Target: dual specificity protein phosphatase-like protein from the Terrabacteria group.

Target sequence: MDSLRQWYHRHSTRFYRPSRRNTWLSWIGAERLAVGSLPTGVTLPLLRDEGITDVVNCRSTAQTWLSQDLAAERAVFGRAHVVHAPMWDFGQPQHPRLWSAAARYVADLLNENPDAGVLIHCHQGRRRSILLTYAVLRLRGQDPDEAAALIADHRAEAQLVRAYAQSVERWLANGAVPVGRLR

Starting minibinder sequence: MKDYSKLVATMNPQEQMVFKDLQFEVEGHIAYLKEDPDDEDDLEDLDYFEKIFNSFLDYIREVHK

This is the structural model for those sequences.
């Protein structure tokens, strides 16, 4: 481990105070889609018991490199079942090249495999993962109000940032084809 | 907003990647708090990321002195 990662491991937990309001895993209705905070050494092994088969990690390239969370997820679930949709989180429009392939992958997986359960997470499960969750619900046929309400009803800490929702809506308007009217 | 350009010039590419990410975390939480100043999660996260960011800057100053 290089000196920069050693610095990170020594110091990141020194200042960390986990939010008591941050639910580690929230199932979004009956969609077999979950949103959560970054899995820890305690919660990561529990995800399979909760029914999770696939993980989408929305944390930035720097965050995943520093903490090696993506590698840990791949060790538990296998490389084919862990997708990275790296995003920064400061309220800006999010270009579809960052997240749209992951959204399509999840939507297709949920439509095609009845045993699939997908966790979408970022750091706190409040914003970046909510963009992707919203995109998946929209692809699967929910309208904007339905998708937003379903998320809000099942994860209190979720925040669908206006610019993020608009990024999804712009992508859909530019020819992305929803799949979700299928049974 | 502080100017870090002289300090950034001392960083290798991995260090610059981490700097940029931590700066975005701090700035992002500040921006969210402008929209909702009483959000307890953003207040806690800003406190956390400011401490991590300052610790990172101290690390950079130490390894490059």
């Amino acid at each position: 481990m290089d000196s920069l990662r050693q610095w990170y491991h020594r110091h990141s937990t020194r200042f960390y105070r986990p939010s008591r309001r941050n639910t580690w895993l929230s199932w979004i209705g009956a969609e077999r889609l979950a949103v959560g905070s970054l899995p820890t050494g305690v919660t990561l092994p529990l995800l399979r018991d909760e029914g999770i088969t696939d993980v989408v990690n929305c944390r930035s390239t720097a965050q995943t490199w520093l903490s090696q969370d993506l590698a840990a997820e791949r060790a538990v679930f296998g490389r084919a079942h862990v997708v990275h949709a790296p995003m920064w989180d400061f309220g800006q429009p999010q270009h579809p090249r960052l997240w749209s392939a992951a959204a399509r992958y999840v939507a297709d997986l949920l439509n095609e495999n009845p045993d699939a359960g997908v966790l979408i997470h970022c750091h706190q499960g409040r914003r970046r993962s909510i963009l992707l969750t919203y995109a998946v619900l929209r692809l699967r046929g929910q309208d904007p109000d339905e998708a937003a309400a379903l998320i809000a009803d099942h994860r209190a800490e979720a925040q669908l940032v206006r610019a993020y929702a608009q990024s999804v809506e712009r992508w859909l308007a530019n020819g992305a084809v929803p799949v979700g009217r299928l049974r | 907003m502080k100017d870090y350009s002289k300090l950034v010039a001392t960083m290798n590419p991995q260090e610059q990647m981490v700097f940029k990410d931590l700066q975005f975390e701090v700035e992002g939480h500040i921006a969210y708090l402008k929209e909702d100043p009483d959000d307890e999660d953003d207040l806690e996260d800003l406190d956390y990321f400011e401490k991590i960011f300052n610790s990172f800057l101290d690390y950079i100053r130490e390894v490059h002195k």

All structures and outcomes described here are computed predictions, and none has been measured.

## Mutant 1: E25N

E25N replaces Glu25 in the binder's second helix, which hydrogen-bonds to target Gln63 and forms a salt bridge with target Arg128. There is reason to expect that the substitution makes binding weaker, so the starting design stays. The mutant cannot be placed reliably on the target. In this setting, losing the charge that pairs with Arg128 may be the cost.

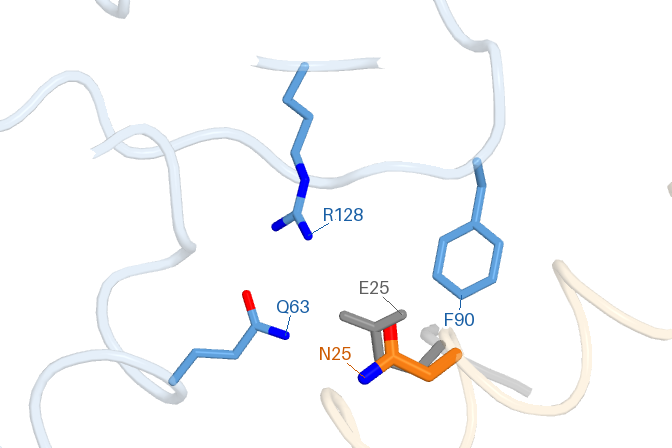
E25N beside target Gln63, Phe90 and Arg128, with the old side chain in gray, the new one in orange and target residues in blue. Each close-up shows one of several predicted models, with close polar atoms joined by dashes; only those that persist from model to model count as bonds in the text.

## Mutant 2: D39H and D41G

Binder Asp39, in a loop, forms a salt bridge with target Arg126. Binder Asp41, in the third helix, pairs with target Arg21 and Arg126 and hydrogen-bonds to Ser19. With D39H and D41G, predicted affinity stays about where it was, and neither is kept. His39 hydrogen-bonds to target Gln159, while Gly41 only grazes Arg126. Binder Asp45 gains a salt bridge to that arginine, which may offset the lost acids.

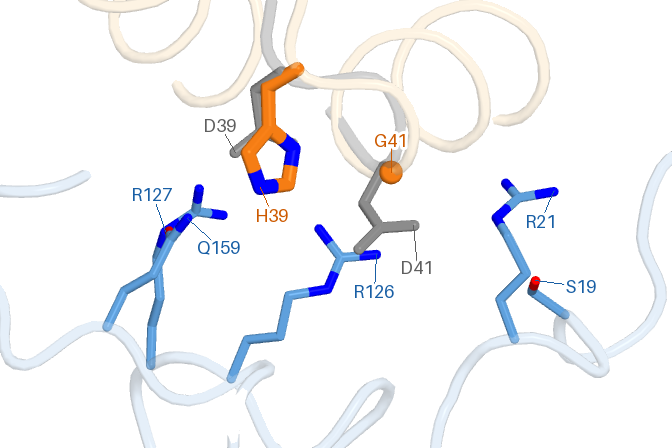
D39H and D41G with target Ser19, Arg21, Arg126, Arg127 and Gln159.

## Mutant 3: F24I and D41E

F24I replaces a second-helix ring resting on target Trp88 and Phe90, and D41E lengthens the acid that contacts target Ser19, Arg21 and Arg126. For binding, the pair is predicted to be beneficial, and both are carried forward. Ile24 keeps the same aromatic partners. Glu41 retains the Arg126 salt bridge, loses the one to Arg21, touches Ser19 and hydrogen-bonds to target Asn22. Either longer reach or a better hydrophobic fit could account for the gain.

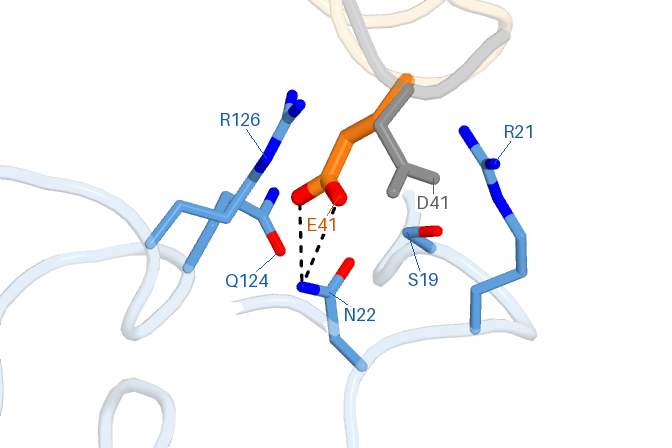
D41E with target Ser19, Arg21, Asn22, Gln124 and Arg126.

## Mutant 4: Y59I

Binder Tyr59, late in the third helix, lies against target Ser3, Leu4 and Trp7 and hydrogen-bonds to the Leu4 backbone. Relative to the best design so far, Y59I greatly reduces predicted binding and is dropped. Ile59 touches Ser3 and Trp7 but loses Leu4. The binder also shifts, pulling its Met17 off target Ala62 and Trp65 and its Lys20 off target Trp88. Tyrosine's long ring and hydroxyl probably anchor this end of the interface.

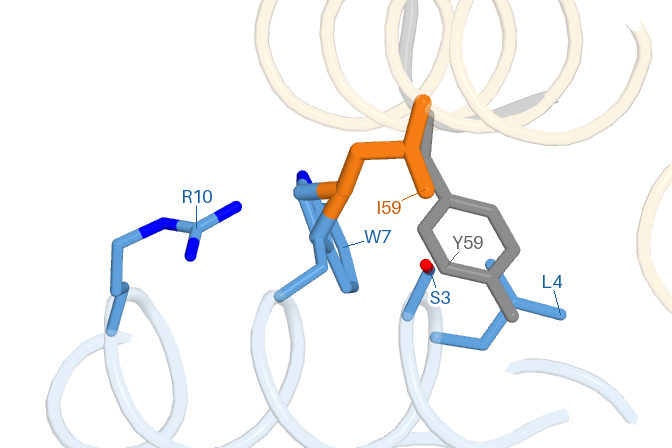
Y59I with target Ser3, Leu4, Trp7 and Arg10, the old binder overlaid on the new pose.

## Mutant 5: I52L

Binder Ile52, in the third helix, sits against target Trp7 and Ser12. Swapped into the best design so far, I52L strongly boosts predicted binding and is kept. Leu52 contacts target Trp7 and His11, and binder Tyr48 gains a hydrogen bond to the Ser12 backbone. Leucine is the same size as isoleucine but branches farther from the backbone, which probably suits both its own helix and the target surface opposite.

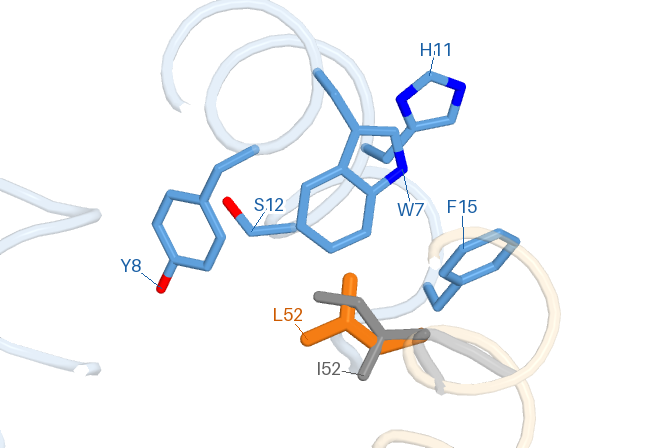
I52L with target Trp7, Tyr8, His11, Ser12 and Phe15.

## Mutant 6: E15M and L52V

E15M alters a second-helix residue that only brushes target Leu4, and L52V shortens the leucine lying against target Trp7 and His11. When the pair is modeled, the complex is greatly destabilized, and neither is retained. No dependable arrangement emerges. Valine is short and, like isoleucine, branches next to the backbone, so it may fit poorly, though Met15 could also contribute.

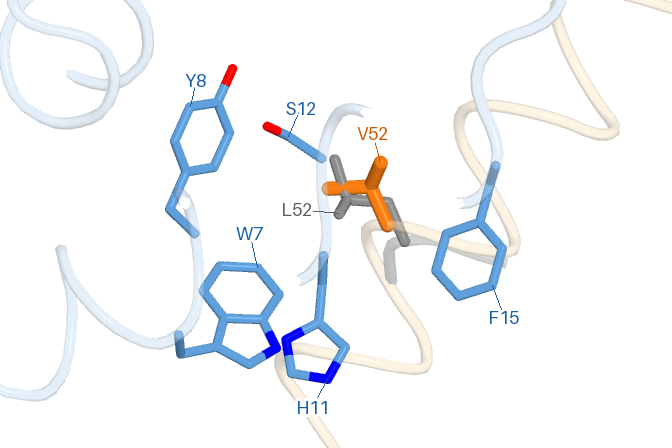
L52V overlaid on the earlier pose, with target Trp7, Tyr8, His11, Ser12 and Phe15.

## Mutant 7: E15Y, E44T and S55Y

Binder Glu15 grazes target Leu4, and binder Glu44 skims target Arg17, Ser19 and Arg21. Binder Ser55, in the third helix, hydrogen-bonds to target Trp7 and touches Phe15. E15Y, E44T and S55Y together are expected to make binding much weaker and are discarded. The new contacts are uncertain. A tyrosine may be too bulky for serine's space, but its effect is not isolated.

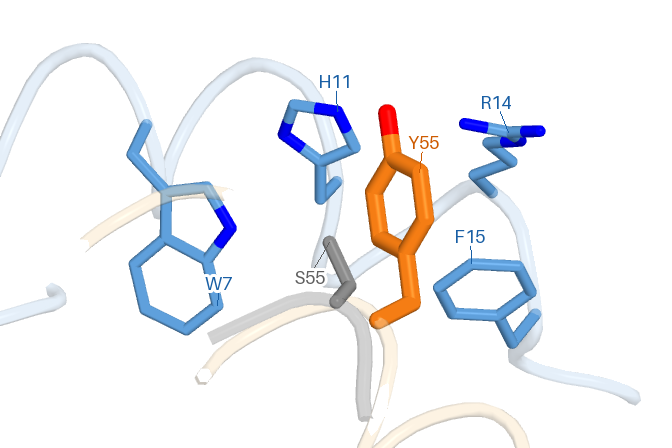
S55Y overlaid on the earlier pose, with target Trp7, His11, Arg14 and Phe15.

## Mutant 8: E25P

In the best design so far, binder Glu25 hydrogen-bonds to target Gln63. With E25P, computed affinity falls sharply, so glutamate stays. The prediction settles on no clear binding mode. Proline lacks the backbone amide hydrogen that a helix relies on, and it probably distorts the second helix as well as removing the side-chain bond.

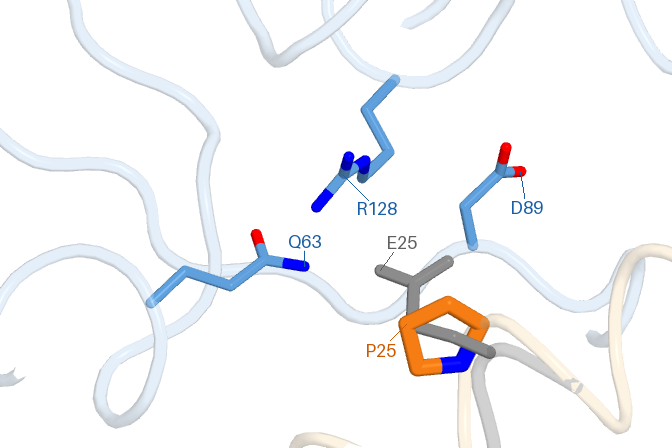
E25P overlaid on the earlier pose, with target Gln63, Asp89 and Arg128.

## Mutant 9: L52P and F56Y

L52P and F56Y alter successive turns of the binder's third helix, where Leu52 meets target Trp7 and His11, and Phe56 meets target Leu4 and Trp7. For predicted binding, the pair is highly detrimental and is not kept. The mutant has no trustworthy placement. Proline likely disrupts the helix, and the added hydroxyl may also be unwelcome in a hydrophobic patch.

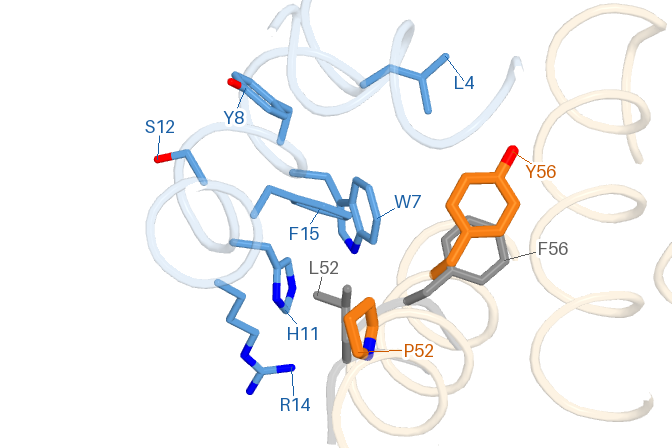
L52P and F56Y with target Leu4, Trp7, Tyr8, His11, Ser12, Arg14 and Phe15.

## Mutant 10: M17I

Binder Met17, in the second helix, lies across target Thr61, Ala62 and Trp65. Compared with the best design so far, M17I reduces modeled binding, and methionine stays. Ile17 makes only a glancing contact with Ala62. The shorter, branched side chain apparently lacks the reach to cover this patch, even though it is hydrophobic.

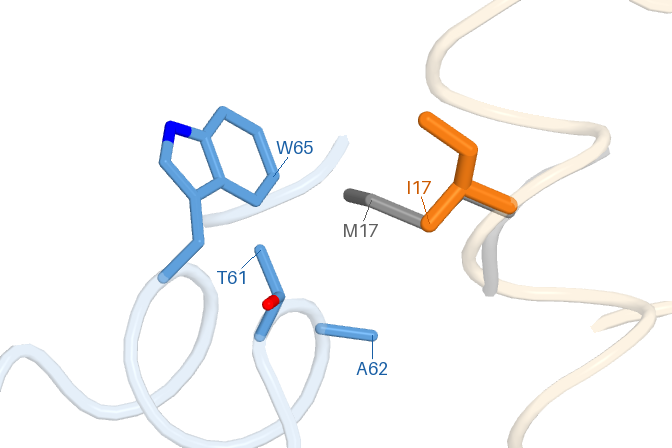
M17I with target Thr61, Ala62 and Trp65.

## Mutant 11: M17F, K20F and D45L

Binder Met17 covers target Thr61, Ala62 and Trp65, binder Lys20 leans on target Trp88, and binder Asp45 lightly touches target Gln124. Introduced together, M17F, K20F and D45L severely impair predicted binding and are dropped. Their contacts cannot be assigned with confidence. New rings on adjacent turns may crowd each other, or leucine may be a poor match for the polar surface around Gln124.

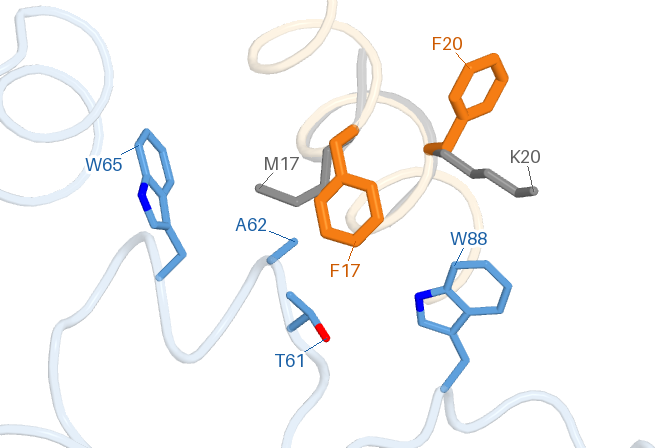
M17F and K20F overlaid on the earlier pose, with target Thr61, Ala62, Trp65 and Trp88.

## Mutant 12: Y48W and F56W

Binder Tyr48, in the third helix, nestles against target Ser12, Phe15 and Tyr16 and hydrogen-bonds to the Ser12 backbone. Binder Phe56 contacts target Leu4 and Trp7. When Y48W and F56W are modeled, the complex is strongly destabilized, so the existing rings stay. No reliable pose results. Tryptophan may be too large at either site, and at position 48 it also removes the hydroxyl.

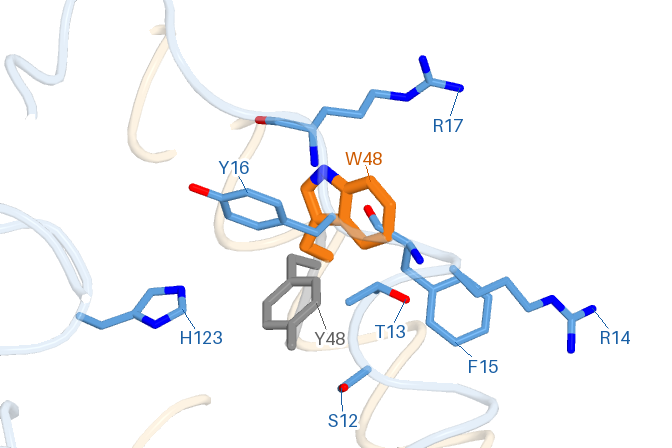
Y48W overlaid on the earlier pose, with target Ser12 through Arg17 and His123.

## Mutant 13: Y48E and N54D

Y48E replaces the ring contacting target Ser12, Phe15 and Tyr16, while N54D alters a third-helix residue with no lasting target contact. There is reason to expect much weaker binding, and neither is carried forward. Where the mutant sits is unclear. Trading aromatic packing for a charge seems the likelier cause, although Asp54 could also weaken the binder's helix.

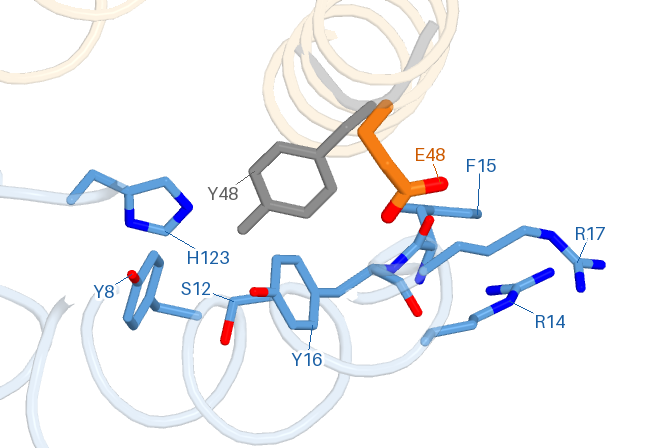
Y48E overlaid on the earlier pose, with target Tyr8, Ser12, Arg14 through Arg17 and His123.

## Mutant 14: E25N

E25N now enters a binder carrying F24I, D41E and I52L, in which Glu25 hydrogen-bonds to target Gln63. With this substitution, predicted affinity rises, and the mutant becomes the best design so far. Asn25 only brushes target Gln63 and Asp89, contacts that do not explain the gain. Unlike in the starting design, Glu25 has no salt bridge with target Arg128 to lose, so removing a negative charge near Asp89 may now pay off.

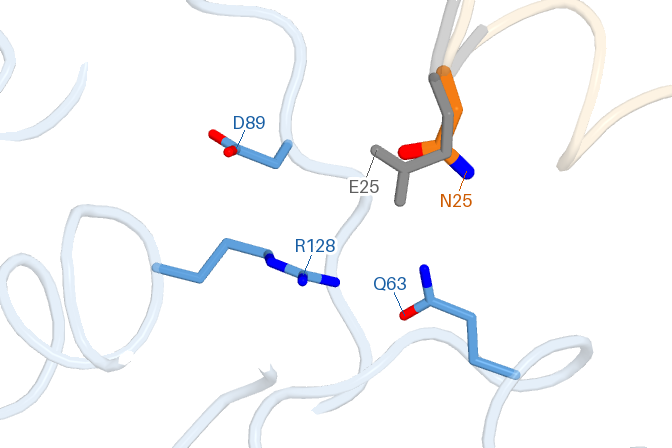
E25N with target Gln63, Asp89 and Arg128.

## Mutant 15: M17T, D45Y and S55N

Binder Met17 rests on target Thr61, Ala62 and Trp65, binder Asp45 hydrogen-bonds to target Gln124, and binder Ser55 hydrogen-bonds to target Trp7 and touches Phe15. The combined effect of M17T, D45Y and S55N is a large reduction in predicted binding, and none is kept. The bound arrangement is unresolved. Threonine may share isoleucine's lack of reach at position 17, and the larger residues at 45 and 55 may crowd the target.

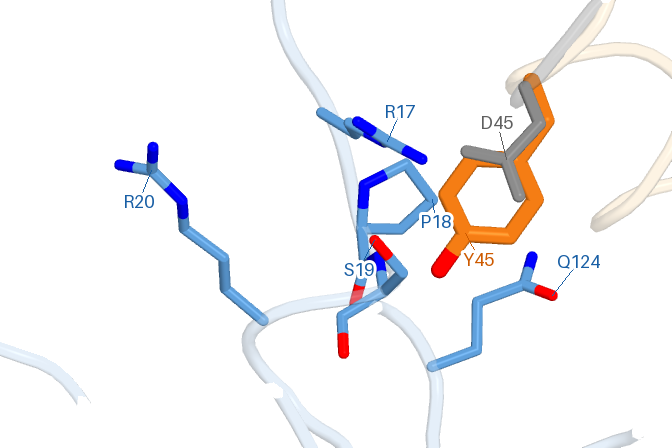
D45Y overlaid on the earlier pose, with target Arg17, Pro18, Ser19, Arg20 and Gln124.

## Mutant 16: M17F and D42I

M17F replaces the methionine against target Thr61, Ala62 and Trp65, and D42I removes a third-helix acid paired with target Arg126 and Arg127. Swapped into the best design so far, they scarcely alter predicted binding and are not adopted. Phe17 still reaches Thr61 and Ala62, while Ile42 grazes target Phe90 and Arg127. Binder His29 and Tyr32 gain packing against Phe90, which may help balance the lost salt bridges. Phe17 alone therefore seems unlikely to explain mutant 11.

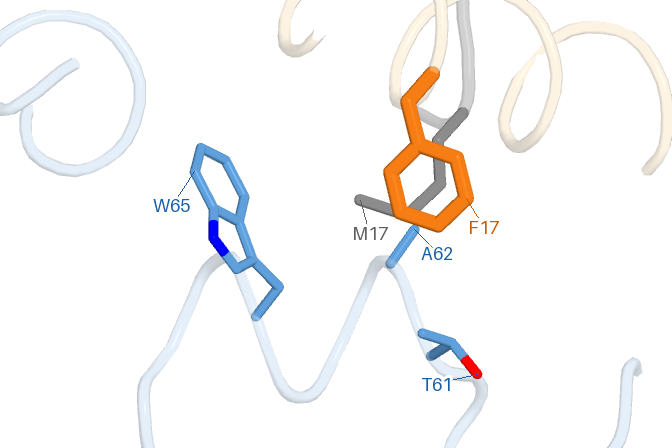
M17F with target Thr61, Ala62 and Trp65.

## Mutant 17: E35D, D42F and F49Y

D42F replaces the acid paired with target Arg126 and Arg127, while E35D and F49Y alter binder residues without persistent target contacts. When the three are modeled, the complex is stabilized, and all are kept. Phe42 fits against target Gly91, Arg127, Gln159 and Val161, whereas Asp35 and Tyr49 still lack steady partners. Binder His29, Asp39 and Glu41 gain polar contacts with target Arg127, Gln159 and Arg20 respectively, and binder Tyr32 loses its hydrogen bonds to target Asp89 and Gly91. The ring plausibly fills space that isoleucine cannot, but no mutant tests it alone.

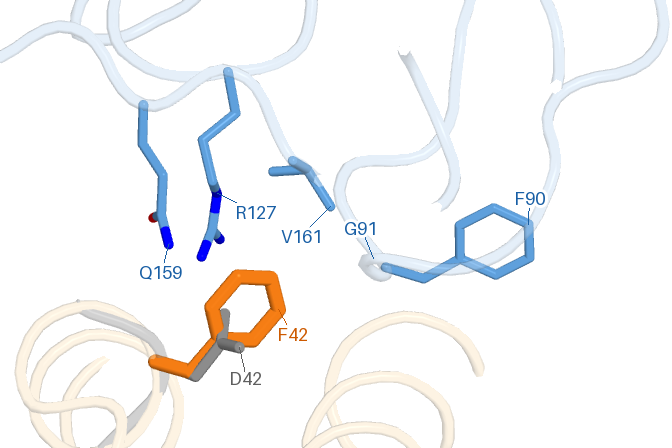
D42F with target Phe90, Gly91, Arg127, Gln159 and Val161, the old binder overlaid on the new pose.

## Mutant 18: D21W

Binder Asp21, in the second helix, hydrogen-bonds to target Ser60 and Trp88 and touches Ala62. D21W is expected to make binding neither appreciably stronger nor weaker, so aspartate stays. Trp21 lies against target Tyr8, Ala62, Gln63 and Leu66, and binder Glu44 trades its salt bridge with target Arg20 for hydrogen bonds to Ser19. Broader packing may roughly repay the lost polar contacts.

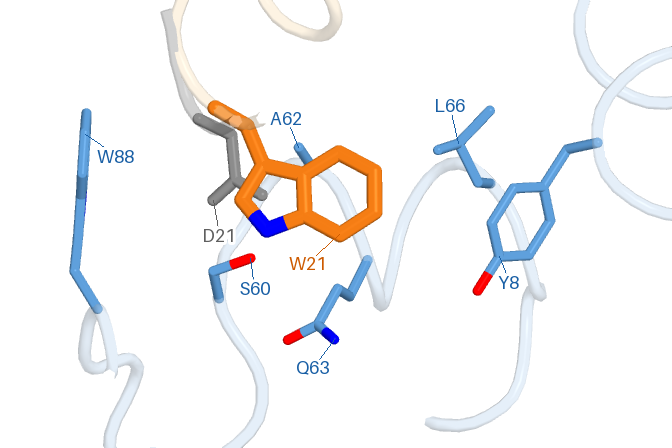
D21W with target Tyr8, Ser60, Ala62, Gln63, Leu66 and Trp88.

## The overall best design

Mutant 17 is the overall best and is predicted to bind far better than the starting design. It carries F24I, E25N, E35D, D41E, D42F, F49Y and I52L.

Final sequence: MKDYSKLVATMNPQEQMVFKDLQINVEGHIAYLKDDPDDEEFLEDLDYYEKLFNSFLDYIREVHK

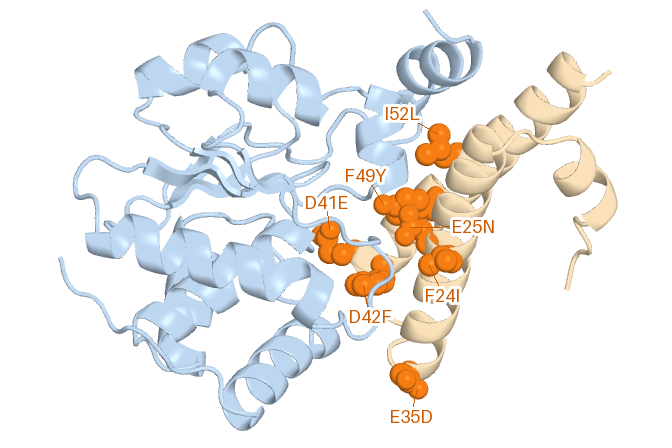
The whole final complex, with the target in pale blue, the binder in pale orange and side chains that differ from the start as orange spheres.

## What the target wants from a binder

Against the target's N-terminal stretch, from Ser3 to Tyr16, the predictions favor closely fitted side chains on the binder's third helix. Leucine at 52 and tyrosine at 59 have the clearest support, each outperforming isoleucine. Binder Tyr48, Ser55 and Phe56 also appear worth keeping, though they are only replaced in combinations.

On the binder's second helix, the predictions favor a long hydrophobic residue at 17, facing target Ala62 and Trp65, and a hydrophobic one at 24, facing target Trp88 and Phe90. Position 21 accepts either aspartate's hydrogen bonds or tryptophan's packing. Asparagine at 25 is favored only in the later background, where glutamate lacks its salt bridge.

Near target Arg20, Arg126 and Arg127, the favored design combines acids at binder positions 41, 44 and 45 with a phenylalanine at 42. The predictions argue against prolines in the contact helices and against side chains that branch next to the backbone at 17, 52 or 59. More tentatively, they disfavor an acid at 48 and extra bulk at 45, 48, 55 or 56.